Target, a thioredoxin domain-containing protein from Micrococcales: MDLMTPAGAEHPVVAELGITPGTAATFVQLSSRFCRPCRAAHQVLERVAATTPGVVHVDVDVSDHLALGERLDVRATPTVLVLDADGVERARVVGAPTFAQARAAVAALSTR

Starting antibody Fv: VH: QVQLQESGPGLVKPSETLSLTCTVSGFSINDYSWHWVRQAPGKGLEWLGVIFPLGNTRYNTPFTSRLTISVDTSKNQFSLKLSSVTAADTAVYYCARQFILYLDHWGQGTLVTVSS VL: EIVLTQSPDFQSVTPKEKVTITCRASQSVRTNLHWYQQKPDQSPKLLIKHASTLESGIPSRFSGSGSGTDFTLTINSLEAEDAATYYCQQHYSLIWTFGQGTKLEIK

The site joins two stretches of the target: one runs from G8 to T20, and the other includes strand residue V60, loop residue H65 and a helix bearing L66 to R71. Residues are numbered sequentially along each chain. All structures and outcomes here are computed predictions, untested by experiment. Each variant is built from and compared with the incumbent, the best design so far.

## Variant 1: heavy-chain 52

The substitution is F to K at heavy-chain position 52, where the ring rests against target L17 and G18. Predicted affinity is far lower. No reliable pose emerges, but a flexible, charged chain probably substitutes poorly for a flat, nonpolar face.

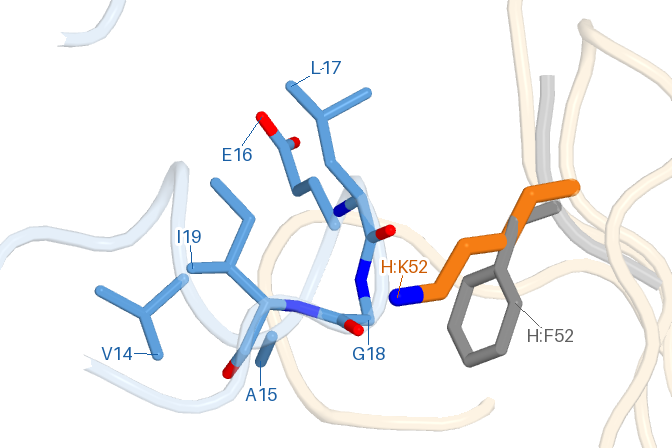
Heavy-chain F52 (gray) to K (orange), overlaid on the earlier pose, with target V14 to I19 (blue). The close-ups each come from a single predicted structure, whose polar contacts are dashed; only those that persist from model to model count as bonds in the text.

## Variant 2: heavy-chain 31 and 98

Heavy-chain D to K at position 31 accompanies Q to Y at position 98. D31 hydrogen-bonds to the backbone of target L66, A67 and L68, and Q98 to that of A15. The pair is predicted to weaken binding greatly. The complex cannot be modelled with confidence, and neither substitution can be blamed alone.

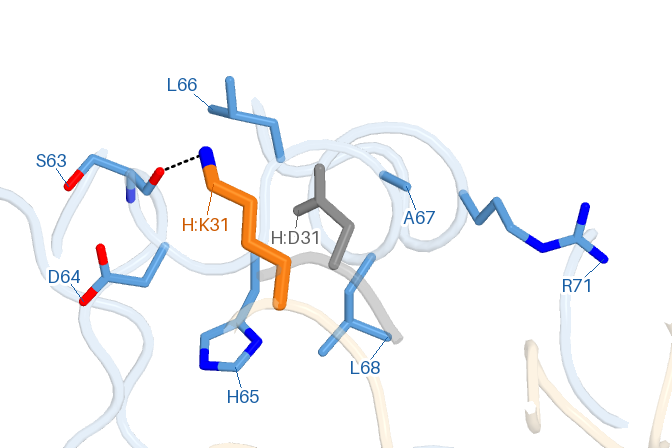
Heavy-chain D31 to K, with target S63 to L68 and R71.

## Variant 3: heavy-chain 100

I to E at heavy-chain position 100 replaces a side chain lying against target P12. Predicted affinity is higher, and this variant becomes the incumbent. The backbone of E100 hydrogen-bonds to target E16, while heavy-chain R58 loses its bond to target G18. Because the new bond uses the binder's main chain, the gain may reflect loop placement more than charge.

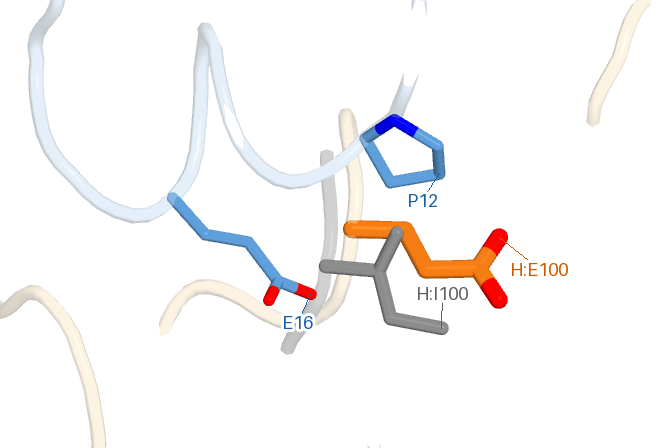
Heavy-chain I100 to E, with target P12 and E16.

## Variant 4: heavy-chain 101

L to T at heavy-chain position 101 alters a residue that only grazes target E10 and A15. The substitution is predicted to strengthen binding and is carried forward. T101 merely brushes A15, so the contacts do not explain the gain.

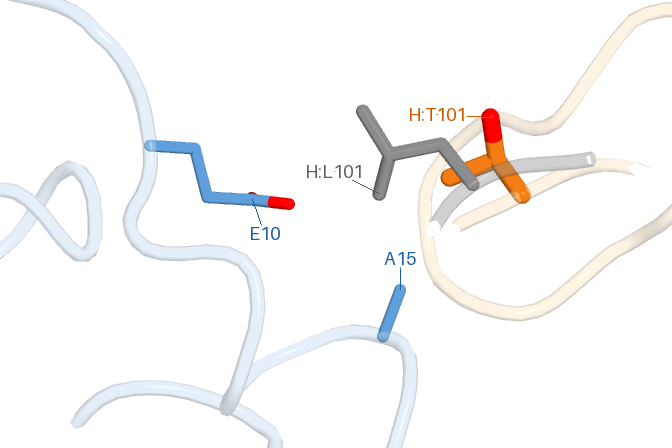
Heavy-chain L101 to T, with target E10 and A15.

## Variant 5: heavy-chain 52

F to I at heavy-chain position 52 exchanges the ring over target L17 and G18 for a branched hydrocarbon. Predicted affinity falls steeply. No dependable pose results, which suggests that hydrophobicity alone is insufficient here.

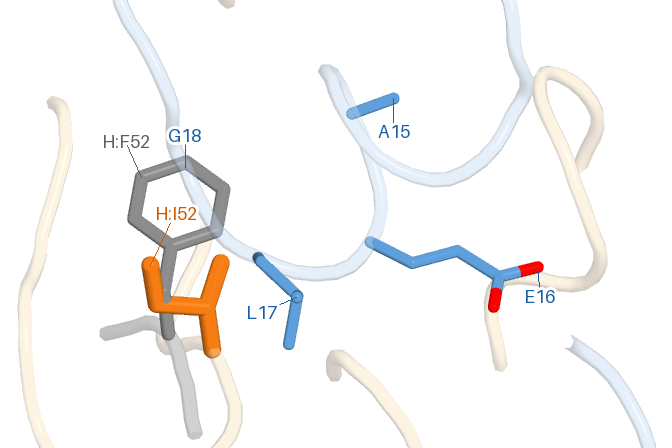
Heavy-chain F52 to I, with target A15 to G18.

## Variant 6: heavy-chain 56

N to I at heavy-chain position 56 replaces an amide bonded to the backbone of target L17 and G18. Predicted affinity is lower. Isoleucine makes no lasting contact, presumably because its side chain cannot hydrogen-bond to this exposed backbone.

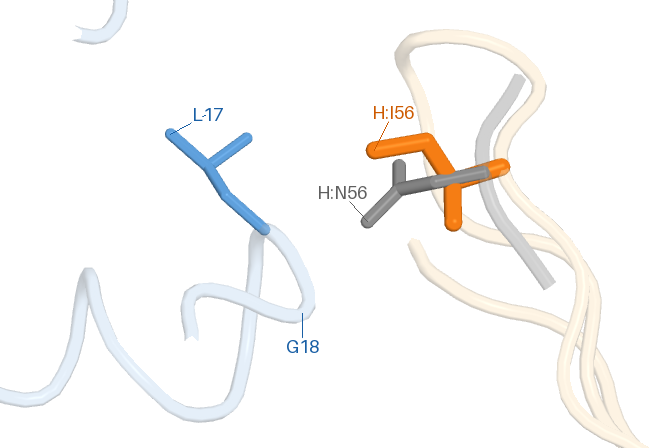
Heavy-chain N56 to I, with target L17 and G18.

## Variant 7: heavy-chain 54

L to Q at heavy-chain position 54 changes a residue nestled against target V60 and H65. This is predicted to weaken binding. Q54 touches target L17 and bonds to its backbone, and light-chain H91 gains a bond to target E10, but heavy-chain N56 loses its bonds to L17 and G18. The new polar contacts apparently do not repay the lost bonds and packing.

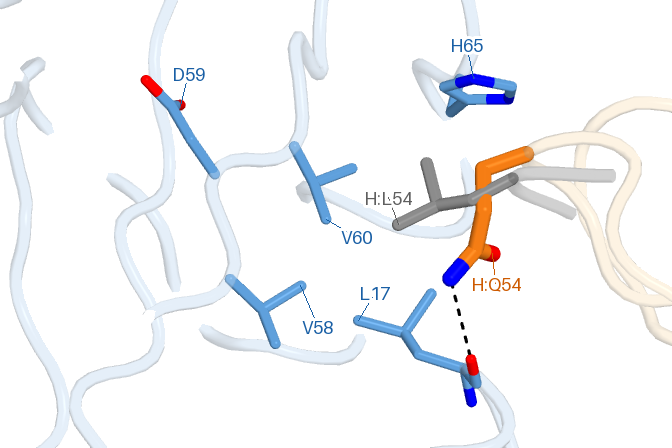
Heavy-chain L54 to Q, with target L17, V60 and H65.

## Variant 8: heavy-chain 30 and 31

Heavy-chain N to R at position 30 joins D to I at position 31. The N30 backbone bonds to target H65, while D31 engages the backbone of L66 to L68. Predicted affinity is much lower. The binder shifts: R30 forms a salt bridge with target D64, which I31 also touches, and heavy-chain Y32 and F99 leave target R71. Loss of the aspartate's bonds is a plausible cause, though this pair does not isolate it.

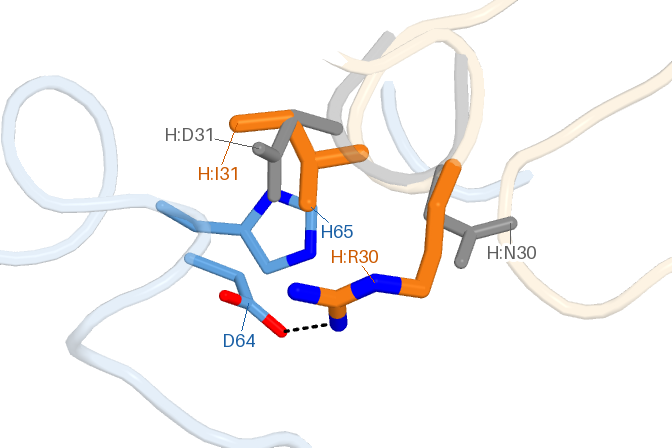
Heavy-chain N30 to R and D31 to I, with target D64 and H65 and the old binder overlaid on the new pose.

## Variant 9: heavy-chain 30

N to S at heavy-chain position 30 shortens the residue whose backbone bonds to target H65. Predicted affinity is essentially unchanged, and the incumbent stays. Serine keeps the bond, as expected of a main-chain interaction.

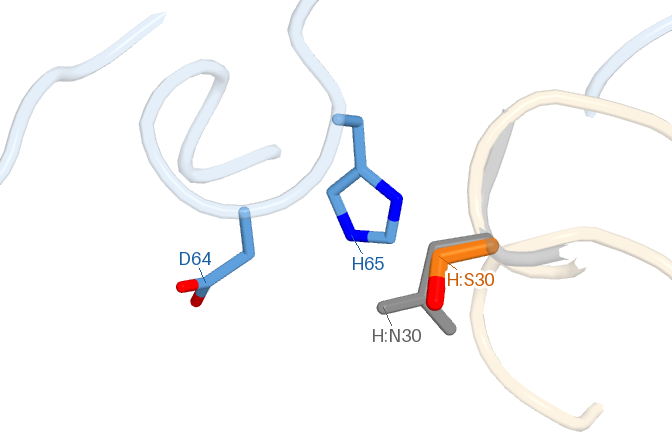
Heavy-chain N30 to S, with target D64 and H65.

## Variant 10: light-chain 91

H to I at light-chain position 91 affects a residue in glancing contact with target E10 and A15. Modelled binding is about the same, so histidine remains. I91 just reaches A15, and the position probably contributes little.

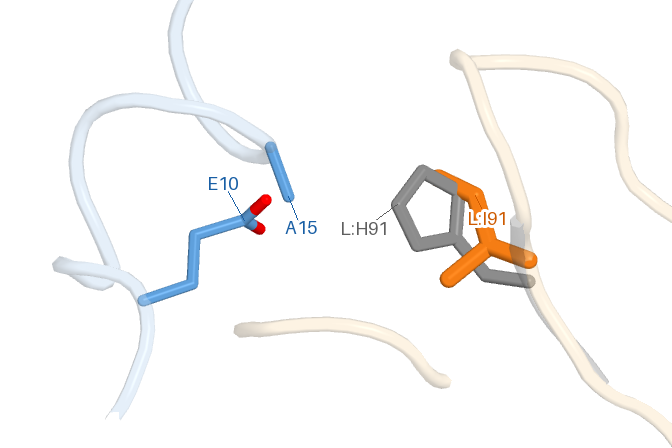
Light-chain H91 to I, with target E10 and A15.

## Variant 11: heavy-chain 58

R to K at heavy-chain position 58 replaces a hydrogen-bond partner of target T20. Predicted affinity hardly moves, and the incumbent stands. Lysine has no persistent contact, which implies that the bond is dispensable.

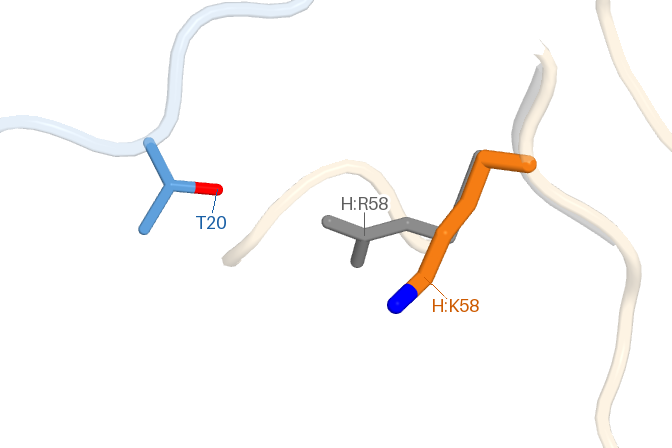
Heavy-chain R58 to K, with target T20.

## Variant 12: heavy-chain 31 and 53

Heavy-chain D to F at position 31 comes with P to K at position 53. D31 bonds to target L66 through L68, and P53 touches target L17. Together they are predicted to weaken binding severely. F31 only skims target D64, K53 lies against L17 and H65, and heavy-chain N30, Y32 and N56 lose contacts. The missing carboxylate is a likely cause, but lysine may contribute.

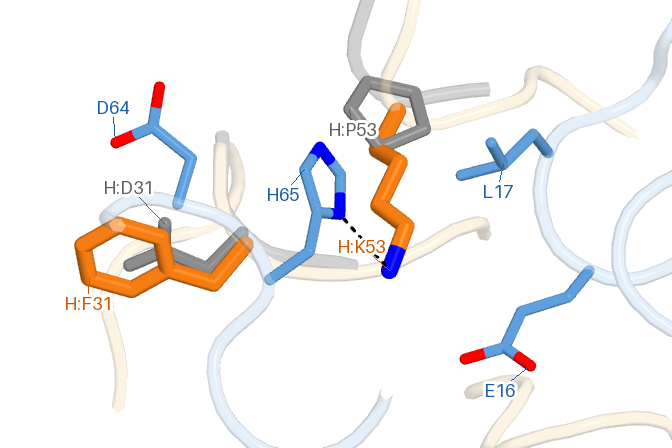
Heavy-chain D31 to F and P53 to K, with target L17, D64 and H65 and the old binder overlaid on the new pose.

## Variant 13: heavy-chain 31

D to L at heavy-chain position 31 changes only the partner of the target's L66 to L68 backbone. Predicted affinity is far lower. Leucine still touches target H65, but the hydrogen bonds vanish, as does that between heavy-chain E100 and target E16. Aspartate probably caps the start of the helix, where free backbone NH groups welcome a negative charge. A hydrocarbon of similar size cannot do this.

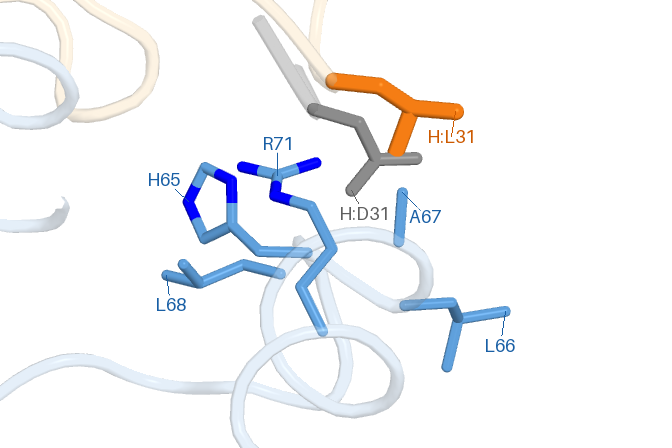
Heavy-chain D31 to L, with target H65 to L68 and R71.

## Variant 14: heavy-chain 52

F to Q at heavy-chain position 52 puts an amide where the ring meets target L17 and G18. Binding is predicted to weaken sharply. Glutamine touches the same residues, although heavy-chain N56 loses its bond to G18. Glycine leaves the backbone uncovered, and a broad ring likely fits against it better than lysine, isoleucine or glutamine does.

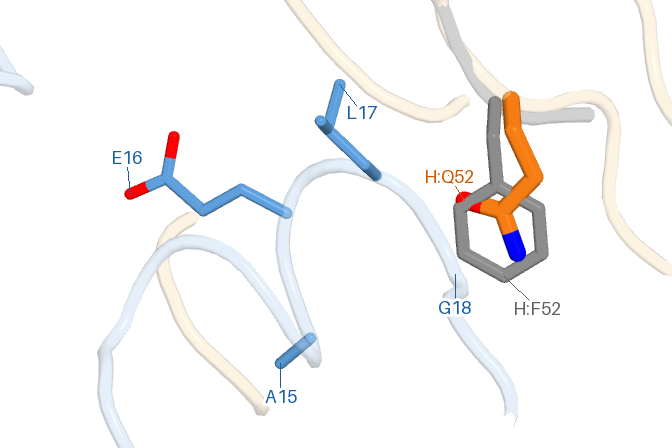
Heavy-chain F52 to Q, with target A15 to G18.

## Variant 15: heavy-chain 53 and 99

Heavy-chain P to I at position 53 is paired with F to L at position 99. P53 contacts target L17, and F99 target R71. Predicted affinity rises, and both substitutions enter the incumbent. I53 reaches target E16, L17, H65 and L68, while L99 stays against R71. Heavy-chain L54 and E100 add packing with target L17 and P12, respectively. Isoleucine may fill space between the site's two stretches, but neither substitution is tested alone.

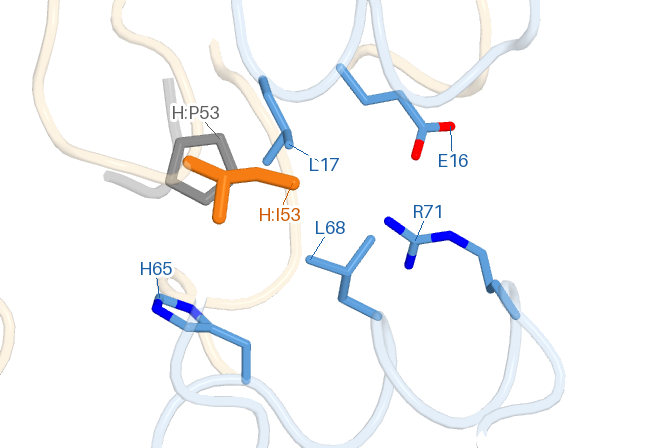
Heavy-chain P53 to I, with target E16, L17, H65, L68 and R71.

## Variant 16: heavy-chain 33 and light-chain 94

S to R at heavy-chain position 33 accompanies L to T at light-chain position 94. S33 bonds to the backbone of target E16, and L94 touches target G18. Predicted affinity drops far below the incumbent's. The pose is uncertain; arginine may be too bulky, though the two effects cannot be separated.

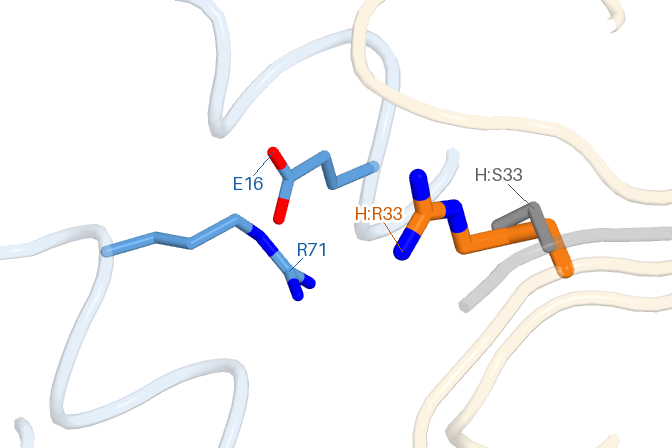
Heavy-chain S33 to R, with target E16 and R71.

## Variant 17: heavy-chain 33

S to H at heavy-chain position 33 replaces only the hydroxyl-bearing partner of the target's E16 backbone. The substitution is predicted to weaken binding greatly. No convincing pose is found, consistent with a space that admits serine but not a ring.

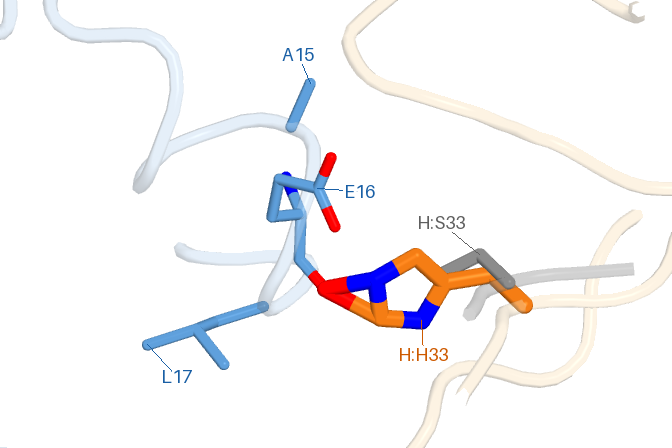
Heavy-chain S33 to H, with target A15, E16 and L17.

## Variant 18: heavy-chain 33 and light-chain 30

S to K at heavy-chain position 33 is combined with R to H at light-chain position 30. The serine bonds to target E16, while the arginine scarcely reaches target G8. Predicted affinity is much lower, with no trustworthy pose. Crowding at position 33 would fit all three replacements there, although a light-chain effect remains possible.

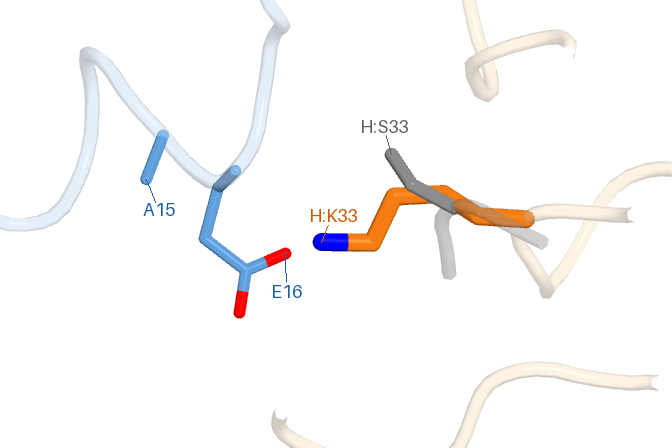
Heavy-chain S33 to K, with target A15 and E16.

## The resulting design

The best design overall is variant 15: VH: QVQLQESGPGLVKPSETLSLTCTVSGFSINDYSWHWVRQAPGKGLEWLGVIFILGNTRYNTPFTSRLTISVDTSKNQFSLKLSSVTAADTAVYYCARQLETYLDHWGQGTLVTVSS VL: EIVLTQSPDFQSVTPKEKVTITCRASQSVRTNLHWYQQKPDQSPKLLIKHASTLESGIPSRFSGSGSGTDFTLTINSLEAEDAATYYCQQHYSLIWTFGQGTKLEIK

It carries heavy-chain I53, L99, E100 and T101, its interface is modelled with confidence, and its predicted affinity is far higher than that of the starting antibody.

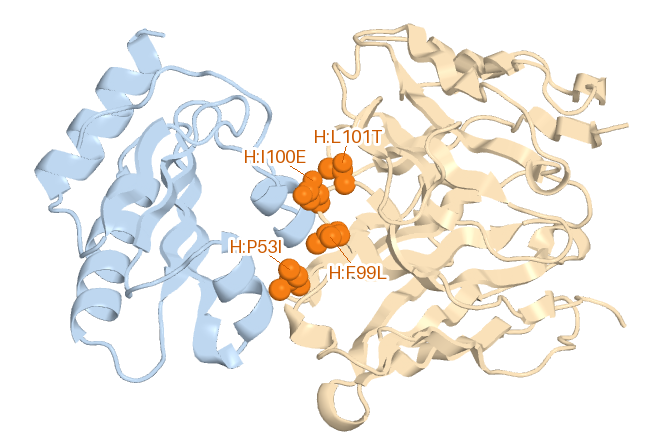
The final complex, with the target pale blue, the binder pale orange and side chains that differ from the start as orange spheres.

The predictions favor a binder that recognizes this target's exposed backbone, chiefly through the heavy chain. They favor aspartate at heavy-chain position 31 for target L66 to L68, a small serine at 33 for E16, a phenylalanine ring at 52 over L17 and G18, and asparagine at 56 to hydrogen-bond alongside it. Nonpolar packing completes the interface, with leucine at 54 and, judged only as a pair, isoleucine at 53 and leucine at 99. Glutamate at 100 and threonine at 101 are preferred to the original hydrophobic residues, for less evident reasons.

Heavy-chain positions 30 and 58 and light-chain position 91 tolerate the single substitutions tried. On the heavy chain, the predictions argue against removing the carboxylate at 31, enlarging 33, giving up the ring at 52, making 54 polar or making 56 nonpolar.